The chemical problem at this site on a Nocardia YbaB/EbfC family nucleoid-associated protein is that its helices mix exposed leucines, valines and methionines with glutamines and charged residues. A binder has to cover the greasy parts while accommodating their polar neighbors.

Target sequence: MSDTDPDAALERMMAKVAATQQELAQVRGNGEALGGQVRVTVDIDGRIADLVLDPALHALHLSDVAAAITAAHTTALSWARAAASEIQRDLHEDPCVAAIAHRTAAGGLRKTLARNEPQPIYPDTEQSHPPQVSESGW

Starting binder, a three-helix miniprotein of 63 residues: SRYEIAEIAILGLLLVLPPSMKEEIIDEVERAIEEAEENGESEDELAEKLFAIAERYYRRYRQ

In silico complex, binder last:
Amino acid sequence: MSDTDPDAALERMMAKVAATQQELAQVRGNGEALGGQVRVTVDIDGRIADLVLDPALHALHLSDVAAAITAAHTTALSWARAAASEIQRDLHEDPCVAAIAHRTAAGGLRKTLARNEPQPIYPDTEQSHPPQVSESGW
Amino acid sequence: SRYEIAEIAILGLLLVLPPSMKEEIIDEVERAIEEAEENGESEDELAEKLFAIAERYYRRYRQ
Repeated sequence: MSDTDPDAALERMMAKVAATQQELAQVRGNGEALGGQVRVTVDIDGRIADLVLDPALHALHLSDVAAAITAAHTTALSWARAAASEIQRDLHEDPCVAAIAHRTAAGGLRKTLARNEPQPIYPDTEQSHPPQVSESGW
Repeated sequence: SRYEIAEIAILGLLLVLPPSMKEEIIDEVERAIEEAEENGESEDELAEKLFAIAERYYRRYRQ
């Protein structure tokens, strides 16, 4: 049985989380339409970071250009999401993340908050044992 | 998602924080969730707020 130090596990988890957030902030997805005459770059949230329109587009109806931008954006977003999914998969495979998640029972954050547990004075038992009041121990 | 990453950070902190800091971080997280619902904030906007909360409490705990 390995000895686990919660402070060391927390330090590793916080470092991995911060690194993961930094990687996600740098993700970009690219998409093209009309043979590259429309190029869209998006961030992980789908916000357009760059939009390049070739001058040759002036010969097209605006509705065709609009459709091309929409198509390029959809493609760009799919690539950004795929990259983000790979980065998040690496996080979830990290042993310190897994250890933290197992200790917290991995119930959603809202479930954890909904338990509404007050400041404990003594261990709370859910079995049929009678409660005992202990001296100011934690 | 970015929410899940922030969730992991908060849940990990709840394992180790002293009780007074747990009470504080829970209050801040609950308020952030309530504000997100009231203001129609996206999940990613809430995630940024939760991650910022997690980083502040981690810095306090480390000291």

All structures and binding outcomes here are computed and would need experiments to confirm them.

## Candidate 1: position 47

The predicted effect of A to G at position 47 is favorable. The alanine in helix 3 has no lasting target contact, and glycine only grazes target Q21. Elsewhere, binder E45 gains a salt bridge to target R47 and binder L11 reaches target G108, so the benefit may be indirect. This becomes the incumbent.

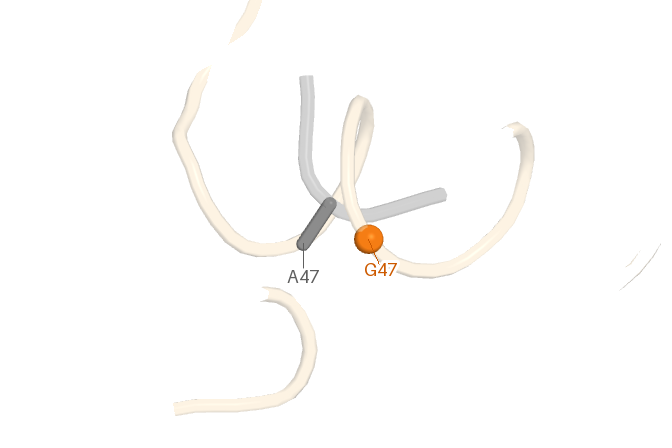
A to G at position 47, with no target residue near enough to draw; close-ups show old side chains gray, new ones orange and target residues blue. Only one of the repeated predictions is pictured each time, with dashes for its possible hydrogen bonds; the text follows the consensus of the predictions, so the two can differ.

## Candidate 2: position 50

Looking at L to Y at position 50, the predicted verdict is unfavorable. Leucine brushes target L109, while tyrosine finds no consistent partner, and both contacts just gained disappear. The bulkier ring may shift how the binder sits.

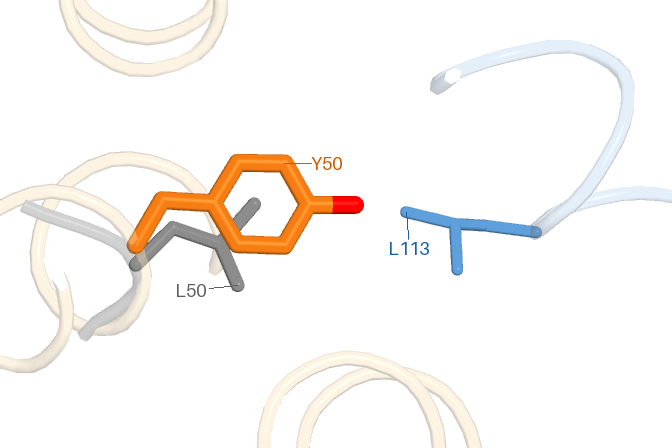
L to Y at position 50 near target L113, with the old binder overlaid on the new pose.

## Candidate 3: positions 3 and 12

With Y to E at position 3 and G to Y at position 12, the modelled grip loosens. Binder Y3 originally skims target L109 and R110, and binder G12 skims target L10, M13 and I100. The variant has no reliable placement to read contacts from. Crowding at 12 is plausible, but either mutation could be responsible.

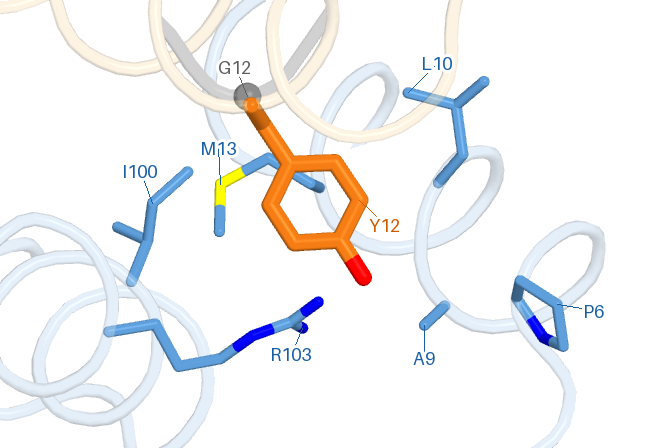
G to Y at position 12, among target P6, A9, L10, M13, I100 and R103.

## Candidate 4: position 61

Y to W at position 61 has a detrimental effect on predicted binding. Both rings lie against target D7 and L10, but only tyrosine hydrogen-bonds to D7, suggesting that its hydroxyl matters. Binder L11 also loses target G108.

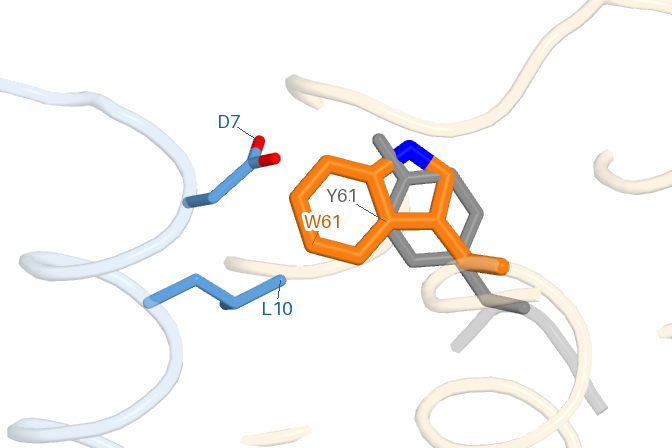
Y to W at position 61, beside target D7 and L10.

## Candidate 5: position 5

For I to T at position 5, the computed verdict is favorable. Isoleucine in helix 1 contacts target V17, T20, Q21, L24, Q88 and L91. Threonine keeps T20 and L91 and hydrogen-bonds to Q21. A small hydroxyl-bearing side chain seems to suit this partly polar patch, and the mutation is kept.

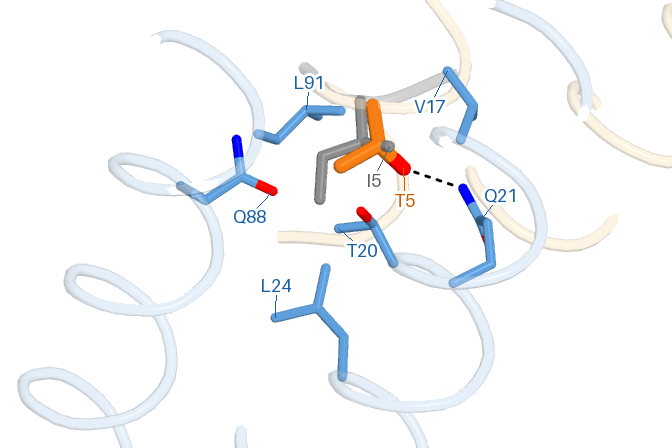
I to T at position 5, facing target V17, T20, Q21, L24, Q88 and L91.

## Candidate 6: positions 5 and 45

The predicted grip loosens with T to I at position 5 plus E to R at position 45. Isoleucine recovers broader packing but gives up the hydrogen bond to target Q21. At 45, a salt bridge with target R47 becomes a meeting of positive charges. Isoleucine has already fared worse than threonine, so the arginine's share is uncertain.

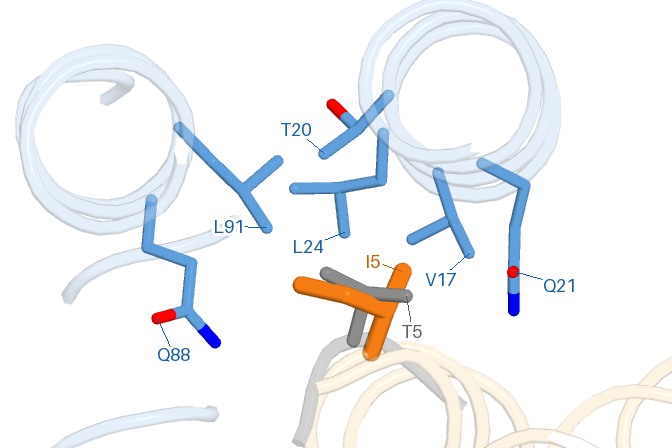
T to I at position 5, with target V17, T20, Q21, L24, Q88 and L91.

## Candidate 7: position 33

The computed effect of I to L at position 33 is neutral. Isoleucine in helix 2 grazes target R110 and L113. Leucine rests on R110, but binder E37 loses its salt bridge to that arginine, possibly cancelling the gain. The incumbent stays.

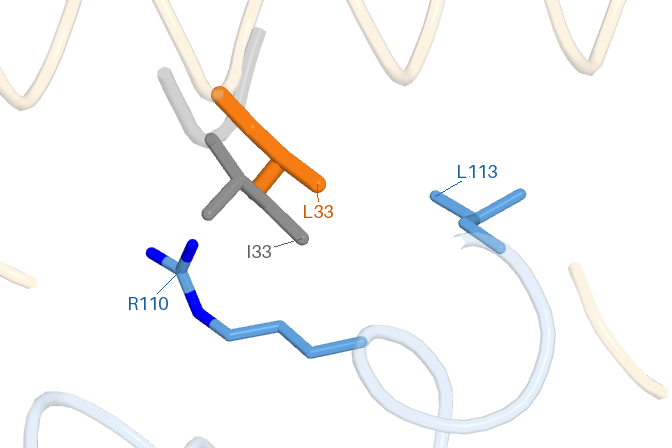
I to L at position 33, near target R110 and L113.

## Candidate 8: position 44

Looking at D to E at position 44, the prediction is favorable. Aspartate touches target I44 and sits near the like charge of target D45. Glutamate packs against both, its extra methylene perhaps letting the carboxylate point away. Binder T5 also switches its hydrogen bond from target Q21 to Q88. This is the new incumbent.

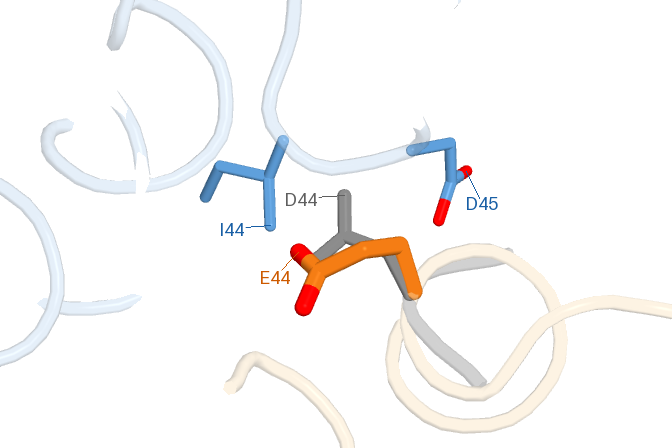
D to E at position 44, next to target I44 and D45.

## Candidate 9: position 3

With Y to M at position 3, the expected grip loosens. Tyrosine's light contact with target L109 and R110 vanishes, as does binder E7's hydrogen bond to the L109 backbone. The ring may help hold that region in place.

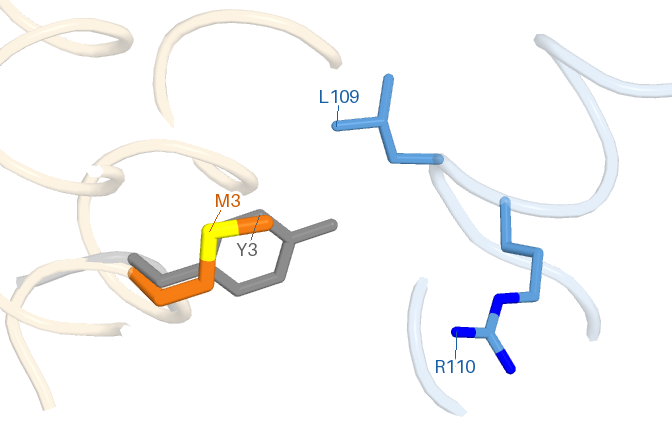
Y to M at position 3, near target L109 and R110.

## Candidate 10: position 5

The predicted effect of T to L at position 5 is strongly detrimental. Leucine retains target V17, T20 and Q21 but loses L91 and the hydrogen bond to Q88. Binder R2 lets go of target L24 and its backbone hydrogen bond to Q21, while binder S42 loses target D45. Leucine's size and shape probably unsettle this end of the interface.

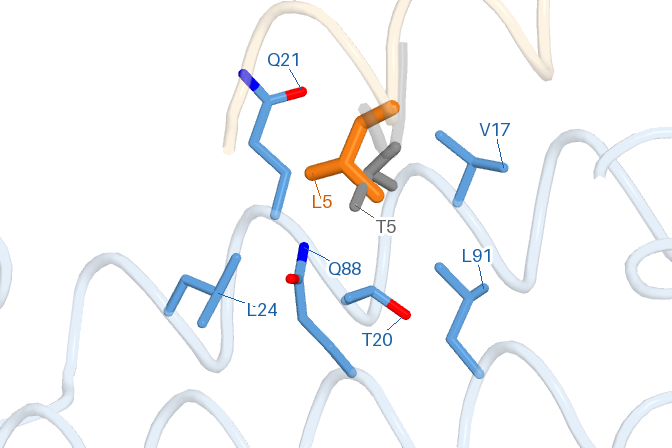
T to L at position 5, among target V17, T20, Q21, L24, Q88 and L91.

## Candidate 11: position 51

For F to I at position 51, the modelled verdict is strongly unfavorable. Phenylalanine in helix 3 spans target M14, V17, A18 and Q21, whereas isoleucine reaches only Q21. Binder R2 and S42 suffer the same losses as in the previous candidate. A broad ring seems necessary to cover this mostly nonpolar face.

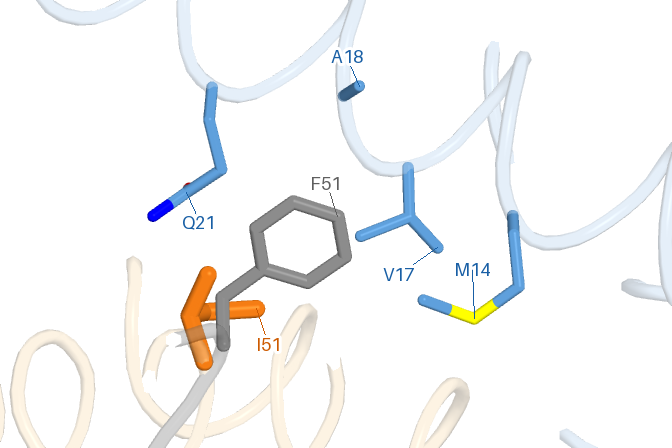
F to I at position 51, against target M14, V17, A18 and Q21.

## Candidate 12: positions 15 and 46

With L to E at position 15 and L to A at position 46, the predicted grip tightens. Leucine at 15 only brushes target R103, while glutamate forms a salt bridge with it. Neither residue at 46 has a regular target contact. Charge pairing is a plausible explanation, though the mutations are not tested separately. Both join the incumbent.

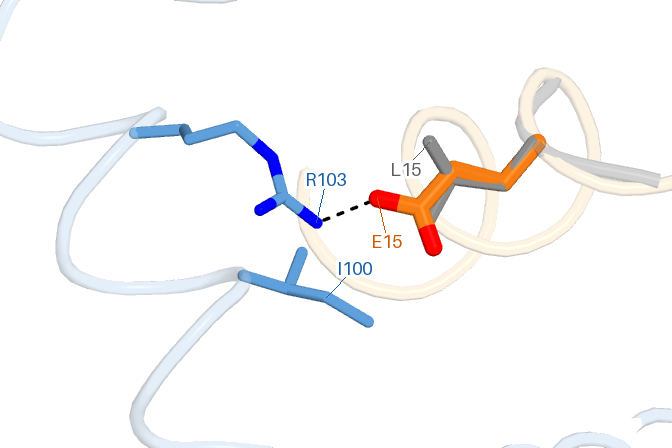
L to E at position 15, near target I100 and R103.

## Candidate 13: position 12

G to A at position 12 has a neutral effect on computed binding. Both residues graze target L10, M13 and I100, so a methyl group apparently fits without adding much. Glycine stays.

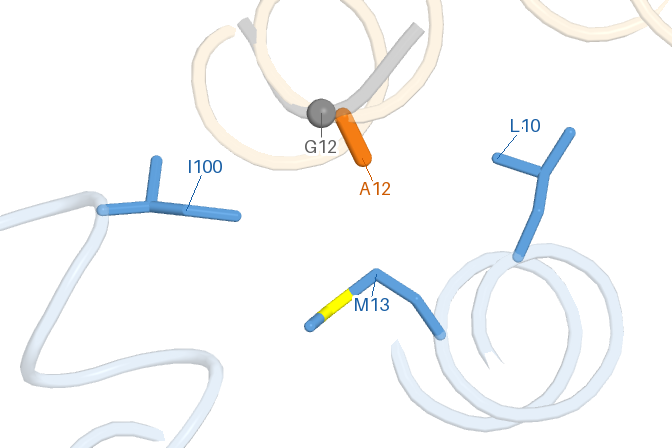
G to A at position 12, with target L10, M13 and I100.

## Candidate 14: position 1

Looking at S to D at position 1, the predicted verdict is unfavorable. Serine takes part in a backbone hydrogen bond with target Q88, while aspartate merely skims L24 and Q88. Losing that bond may be the cost.

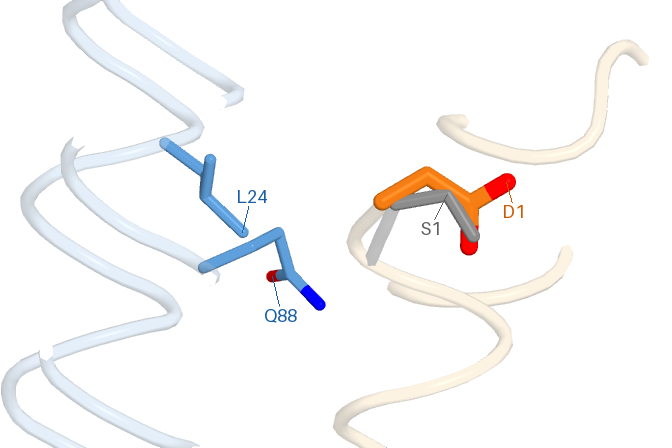
S to D at position 1, beside target L24 and Q88.

## Candidate 15: position 23

With E to R at position 23, the modelled grip neither tightens nor loosens. Glutamate has no steady partner, and arginine reaches target P118, a contact probably too peripheral to matter. The incumbent stands.

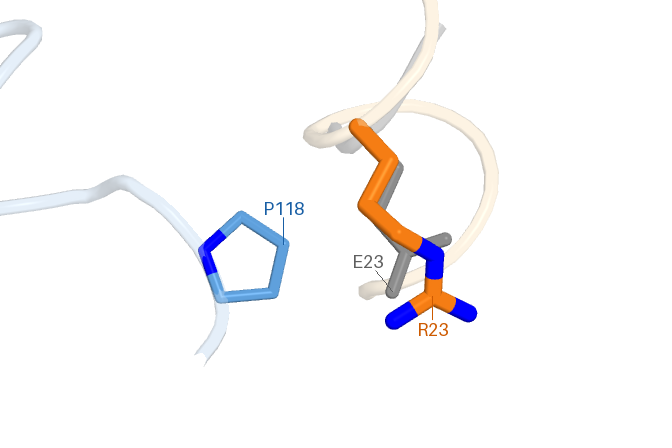
E to R at position 23, near target P118.

## Candidate 16: position 34

The predicted effect of E to D at position 34 is neutral. Glutamate has no persistent target contact, whereas aspartate forms a salt bridge with target R110. The contacts do not explain why this brings no gain, and the mutation is dropped.

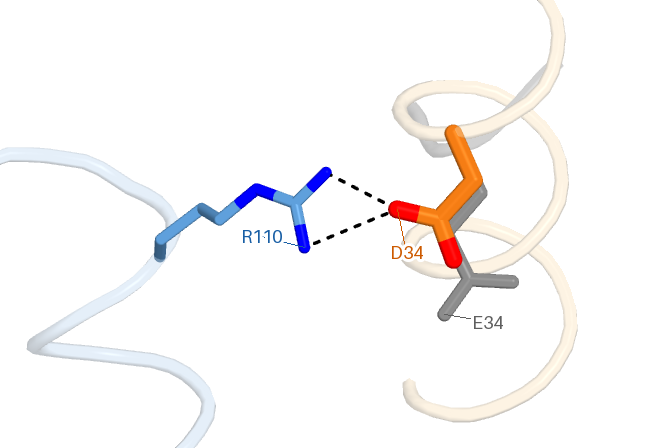
E to D at position 34, beside target R110.

## The overall best

Candidate 12 is the best design, with a confidently modelled interface and far better predicted binding than the start. It carries T5, E15, E44, A46 and G47.

Final sequence: SRYETAEIAILGLLEVLPPSMKEEIIDEVERAIEEAEENGESEEEAGEKLFAIAERYYRRYRQ

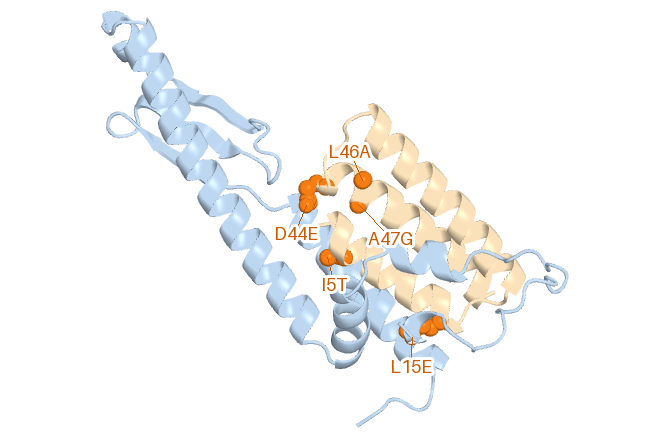
The final complex, with the target pale blue, the binder pale orange and side chains that differ from the start as orange spheres.

The predictions favor a nonpolar center, with binder F51's ring across target M14, V17 and A18, and binder Y58 on target L10 and M14. Binder I8 and L11 cover target I100 and its neighbors, and binder I26 and V29 cover target L113, though these positions go untested.

Around that center, they favor serine at binder position 1 for target Q88, tyrosine at 61 for target D7, and tyrosine at 3. Position 5 does best with small, polar threonine, although its hydrogen bond varies between models and is absent from the final one. Glycine is preferred at 47, and glutamate over aspartate at 44. Glutamates at 15 and 45 complement target R103 and R47, on evidence from paired mutations.

The models argue against larger aliphatic residues at 5, isoleucine at 51, tyrosine at 50 and tryptophan at 61, and tentatively against bulk at 12. An extra contact at the rim does not by itself improve predicted binding.